User: How can a small protein grip a surface where exposed hydrophobic side chains lie among charged ones? It has to cover the greasy parts without stranding polar groups away from water. My target is thiol peroxidase from Oceanobacillus iheyensis.

Target: MSNVTFKNDPVTLLGAEKKVGDSAPDFTVLANDLSKKHLSDYKGKVKVISVVPSIDTGVCSEQTRRFNQEATNLENVQILTISMDLPFAQKRWCAANGIDRVDTLSDHREADFGQKYGVIIEELRLLSRAVFVVDENDKITYVEYLSEVSNHPDYEAVLSHLNK

Starting 79-residue minibinder: GNRRLTEAEKRELIADIARYFAEENDLGYTEEQLYEIFADFVRMNPQATTVDEILRLAKRHMAGDGEEFYREMARRLGQ

Predicted complex (target, then binder):
Amino acid sequence: MSNVTFKNDPVTLLGAEKKVGDSAPDFTVLANDLSKKHLSDYKGKVKVISVVPSIDTGVCSEQTRRFNQEATNLENVQILTISMDLPFAQKRWCAANGIDRVDTLSDHREADFGQKYGVIIEELRLLSRAVFVVDENDKITYVEYLSEVSNHPDYEAVLSHLNK
Amino acid sequence: GNRRLTEAEKRELIADIARYFAEENDLGYTEEQLYEIFADFVRMNPQATTVDEILRLAKRHMAGDGEEFYREMARRLGQ
């Protein structure tokens, strides 16, 4: 229903939009070592799911770096960055940028995460920009879908939410 | 090119891509692992049937290295 744009061009989001209070759908993505990862692998932790079109763009890299820095101060929080980037490209980016507190995960294979969370950009087969917080029991407690994909998310709102 | 590839020709292209990254890869992936990544990627994108279509699709998912990848593979393959 939202009018989503990317660099001011209209785009179409596919998949099932989520809202606060939903049970977080489990998903299968690939880690940098090519292992499968599921949301259920993080059960018992608060998960910050940072969704980006590509990890090596300005806003996407700042989103990931900001959360990587903040993760040091957040007990029992796991930060996930999910995009359509290939695993080797994410691993290279993490090594070059000193990212060691954020799991970078690839949805490129099946788009399973993108379909279940309503973030697939149909025209590009990339993920839109969004932030979800999922509690220890896999309930969604925070949702931000960006209406302009090139805009930064509200980092302060996310961090304030995590400190409650 | 613009010619539709057979499945055997797709496998050869995937092997060429994997070899390209194995030559530059200091991240601990074997050539076989790289082959599987790109084989899965091509399988999941059956609409891309020519060398150029596959290279352009793959470059979108390279996290910033895509132009170098595309240019070099196009050069190696005579595109």

Reply: Every structure and binding outcome here is computed, and none is measured. Each candidate is compared with the incumbent, the best binder so far, and all replacements are in the binder.

User: Do Asn25Tyr and Leu34Tyr together favour binding? Loop residue Asn25 has no steady contact, while binder Leu34, in helix 2, rests against target Phe88.

Reply: They favour predicted binding, and this candidate becomes the incumbent. Tyr34 keeps the contact, and Tyr25 reaches target Arg92. Aromatic rings suit both partners, which may explain the gain, though neither replacement is isolated.

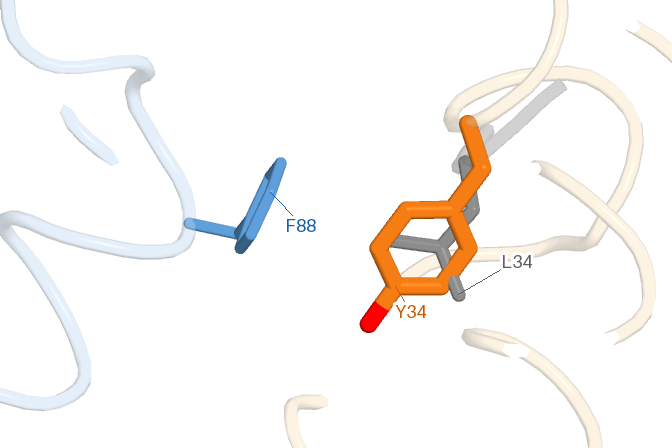
Leu34Tyr beside target Phe88, with the old side chain gray, the new one orange and the target blue. In every panel, a dashed line is a polar contact in that particular model; a bond that most other predictions lack is treated as absent in the text.

User: Should Phe21Met, Gln33Asp, Met44Tyr and Ala63Gly keep, gain or lose binding? The old residues touch target Phe88, Leu34, Arg109 and Ala89, respectively.

Reply: Binding is likely to be kept, so the incumbent stays. The first three positions retain their partners, and Tyr44 adds a hydrogen bond to target Glu110, but Gly63 only grazes the surface. Gains and losses may cancel.

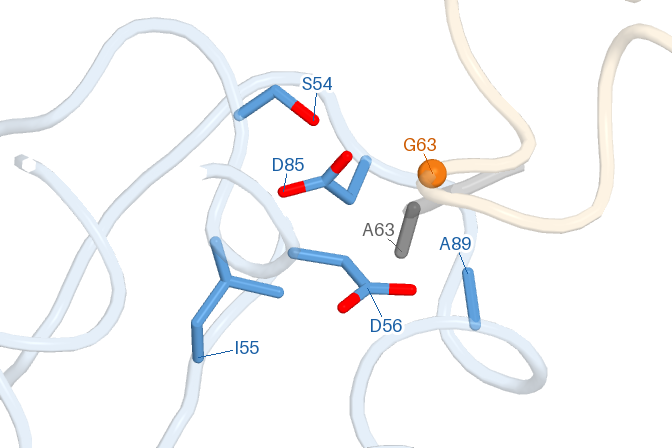
Ala63Gly near target Ser54, Asp56, Asp85 and Ala89.

User: Should I worry about Ile37Leu? In helix 2, Ile37 nestles against target Leu34, Leu86 and Phe88.

Reply: Probably, since predicted binding seems to worsen, and Ile37 stays. Leu37 meets target Leu34 and Pro87 but loses the other two partners, suggesting that isoleucine's branching fits this patch better.

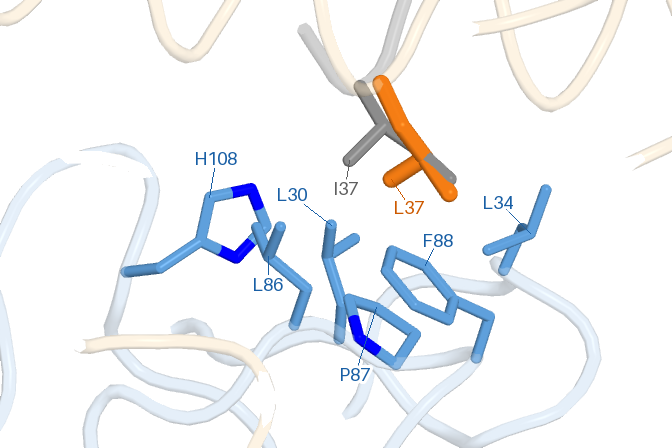
Ile37Leu among target Leu34, Leu86, Pro87 and Phe88.

User: Is the effect of Thr6Ser, Phe21Met, Phe41Leu and Met44Gly positive, negative or null? Thr6 has no steady contact, Phe21 touches target Phe88, Phe41 skims target Leu86, and Met44 lies against target Arg109.

Reply: Strongly positive for predicted affinity, and all four enter the incumbent. Ser6 stays off the interface, Met21 keeps target Phe88, Leu41 settles against target Leu86, and Gly44's backbone hydrogen-bonds to target Arg125. Less bulk may let helix 2 seat better, but the credit cannot be divided.

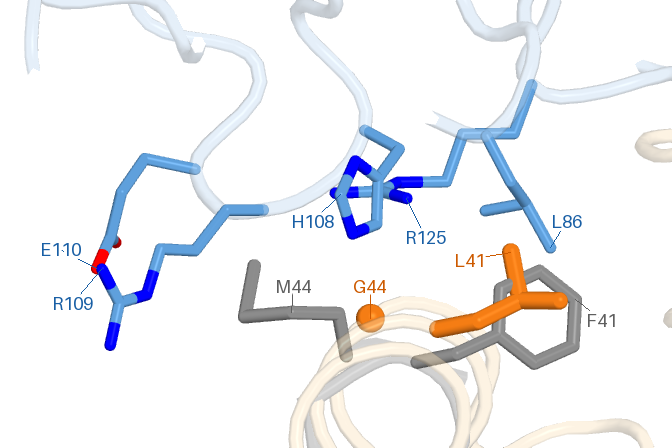
Met44Gly and Phe41Leu with target Leu86, Arg109 and Arg125.

User: What's the likely effect of Gly44Gln, given that glycine's backbone bond to target Arg125?

Reply: Likely a large loss in binding, so Gly44 stays. Gln44 hydrogen-bonds to target Glu110, Arg125 and the backbone of Arg109. Those contacts look attractive and do not explain the loss.

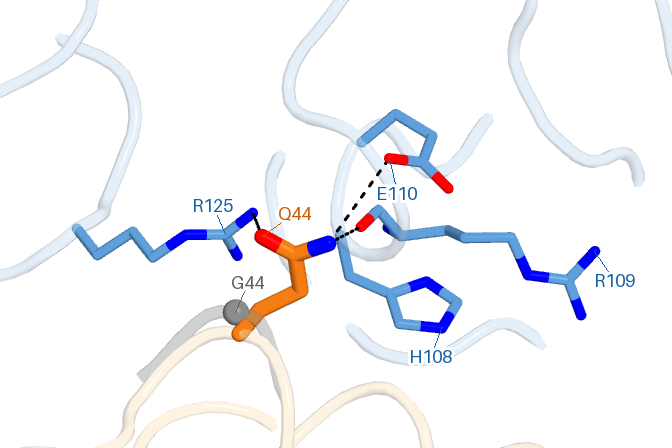
Gly44Gln with target Arg109, Glu110 and Arg125.

User: What happens with Tyr29Asp? This loop tyrosine lies against target Leu34, Phe88 and Lys91, and hydrogen-bonds to the target backbone at Asn32, Pro87 and Phe88.

Reply: Predicted binding deteriorates sharply, and the incumbent stands. No reliable bound arrangement emerges. Aspartate presumably lacks both the ring to cover this patch and the reach to make those bonds.

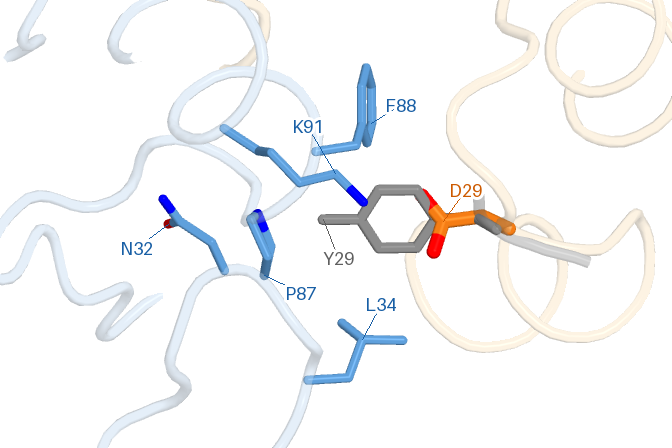
Tyr29Asp with target Asn32, Leu34, Pro87, Phe88 and Lys91.

User: Do Tyr34Ile and Arg43Asp favour or disfavour binding? Tyr34 contacts target Phe88, while Arg43 just brushes target Arg109.

Reply: They strongly disfavour modelled binding and are dropped. Neither new residue holds a steady contact. Binder Tyr29 also loses target Lys91, Ile37 loses target Phe88, and Gly44 loses its backbone bond. Either replacement might unsettle the wider interface.

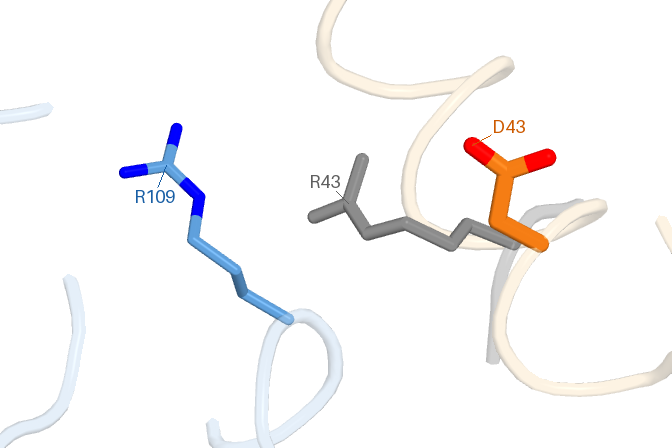
Arg43Asp near target Arg109.

User: Is Glu53Asp expected to keep, gain or lose binding? Glu53, in helix 3, has no steady target contact.

Reply: It is likely to gain binding, and Asp53 joins the incumbent. It has no steady contact either, and binder Ala63 leaves target Asp56, so the contacts offer no explanation.

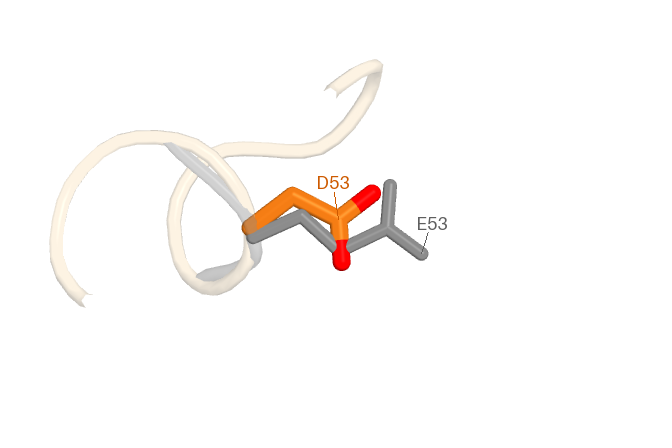
Glu53Asp, with no target residue close enough to draw.

User: Could Met21Trp and Tyr25Glu wreck binding? Met21, in helix 1, touches target Phe88, and Tyr25 touches target Arg92.

Reply: No, predicted binding hardly moves, and the incumbent remains. Trp21 spans both target residues, and Glu25 forms a salt bridge with the arginine. Contacts lost by binder Leu27 and Tyr29 may offset these additions.

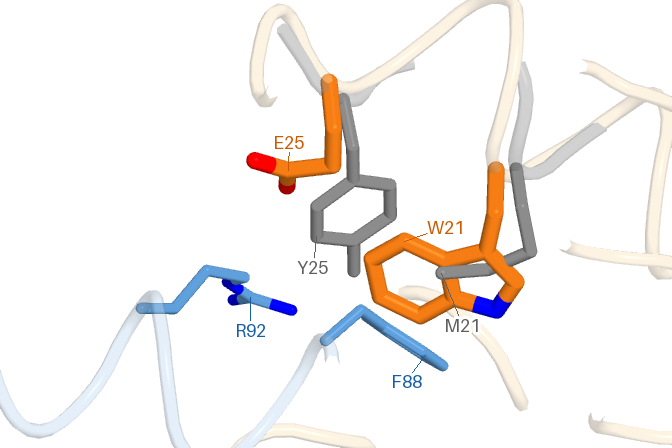
Met21Trp and Tyr25Glu with target Phe88 and Arg92.

User: Are Tyr29Asn, Asp40Thr, Met62Trp and Asp65Tyr positive, negative or null together? Tyr29 bonds to the target backbone and, like Met62, touches target Phe88. Met62's backbone bonds to target Arg92, while Asp40 and Asp65 form salt bridges with target Arg109 and Arg92, respectively.

Reply: Strongly negative for computed affinity, so none is kept. The binder cannot be placed with confidence. Losing the tyrosine could suffice, but the other replacements may contribute.

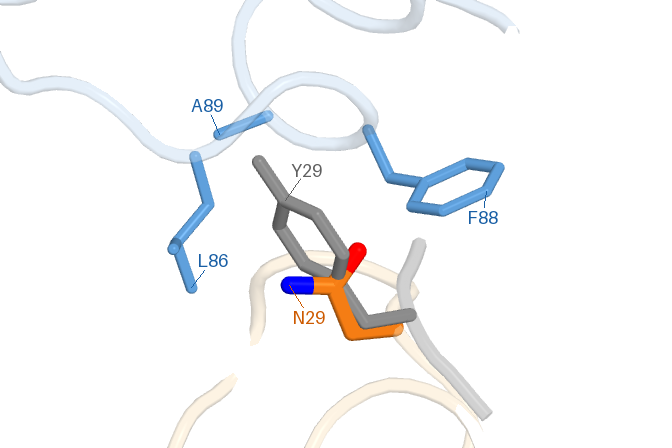
Tyr29Asn near target Leu86, Phe88 and Ala89, with the old binder laid onto the new pose.

User: What's the likely effect of Tyr29Asn, Ile37Val, Leu41Arg and Asp65Tyr? Tyr29 and Ile37 share target Leu34 and Phe88, Leu41 covers target Leu86, and Asp65 pairs with target Arg92.

Reply: Likely a large loss, leaving the incumbent in place. The bound geometry is too uncertain to assign contacts. Removing Tyr29 is again suspect, as is putting a charge against a leucine.

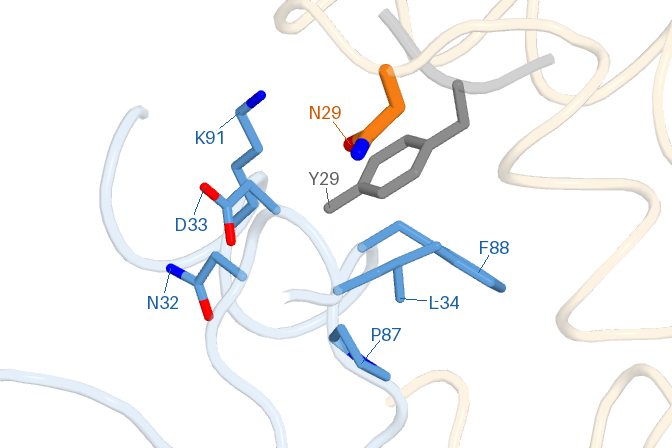
Tyr29Asn with target Asn32, Leu34, Phe88 and Lys91.

User: What happens with Tyr25Met, Ile37Val, Gly44Tyr and Arg56Asn? Tyr25 meets target Arg92, Ile37 the hydrophobic patch, and Gly44 target Arg125; Arg56 has no steady partner.

Reply: Binding probably stays level, so the incumbent holds. Met25 and Val37 keep the same partners, Asn56 has none, and Tyr44 leans on target Arg109 and Glu110. Valine branches like isoleucine, which may preserve the fit. Bulk at binder position 44 seems tolerable in this combination.

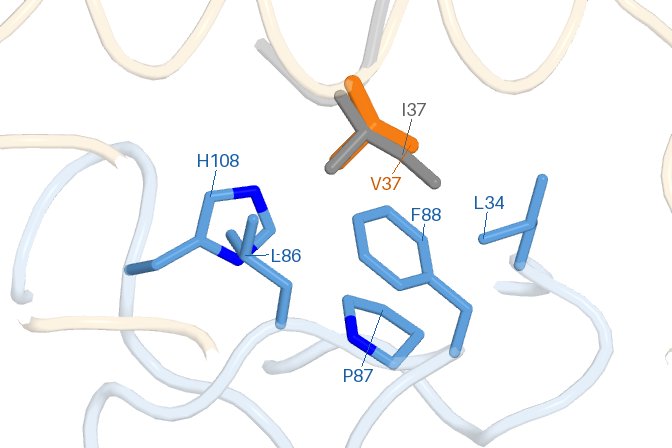
Ile37Val among target Leu34, Leu86 and Phe88.

User: Does Ala63Gly alone favour or disfavour binding? In the incumbent, this loop alanine's backbone hydrogen-bonds to target Arg92.

Reply: It disfavours predicted binding, so Ala63 stays. Gly63 loses that bond and only skims target Asp56, Asp85 and Ala89, while binder Leu27 and Tyr29 shed contacts. Glycine may leave the loop too flexible.

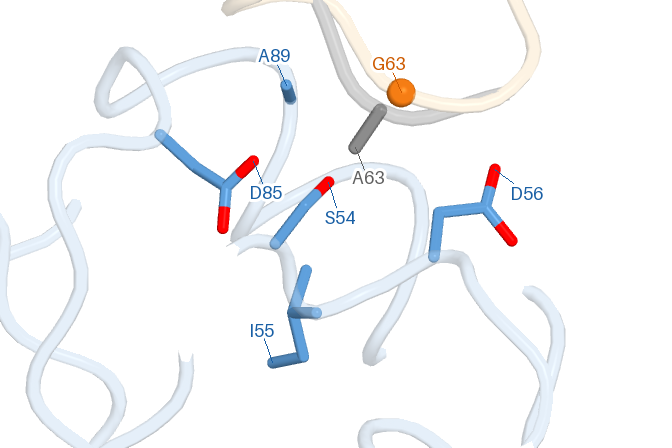
Ala63Gly beside target Asp56, Asp85 and Ala89.

User: Should Gly64Glu keep, gain or lose binding? This loop glycine's backbone bonds to target Asp56.

Reply: It is likely to keep it, and the incumbent is unchanged. Glu64 retains the bond and presses against that aspartate, where like-charge repulsion may cancel the extra contact.

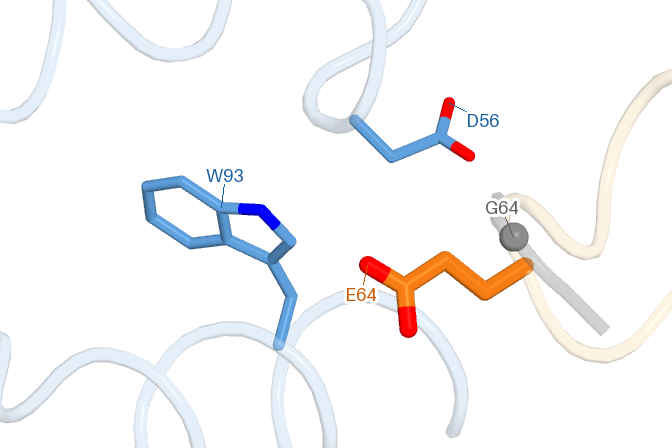
Gly64Glu with target Asp56 and Trp93.

User: Which design ranks best overall, and what does this target want?

Reply: The best carries Thr6Ser, Phe21Met, Asn25Tyr, Leu34Tyr, Phe41Leu, Met44Gly and Glu53Asp. It has a confidently modelled interface and is predicted to bind far better than the start.

Its sequence: GNRRLSEAEKRELIADIARYMAEEYDLGYTEEQYYEIFADLVRGNPQATTVDDILRLAKRHMAGDGEEFYREMARRLGQ

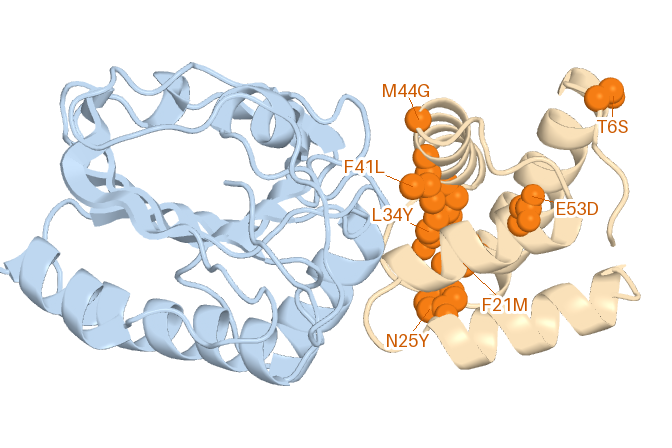
The final complex, with the target pale blue, the binder pale orange and side chains that differ from the start as orange spheres.

Reply: The predictions favour hydrophobic cover over target Leu34, Leu86 and Phe88, supplied by binder Met21, Tyr29, Tyr34, Ile37, Phe38 and Leu41. Tyrosine at 29 appears central, combining a ring with hydrogen bonds to the target backbone, while position 37 seems to prefer a beta-branched side chain.

Around that core, binder Asp40 and Asp65 pair with target arginines, and Arg60 and His61 bond to the target backbone, though none is tested alone. The predictions also favour alanine over glycine at binder position 63, aspartate over glutamate at 53, and glycine over glutamine at 44. They argue against short polar residues at 29, Tyr34Ile combined with Arg43Asp, and probably leucine at 37. Extra hydrogen bonds or salt bridges alone do not ensure better predicted binding.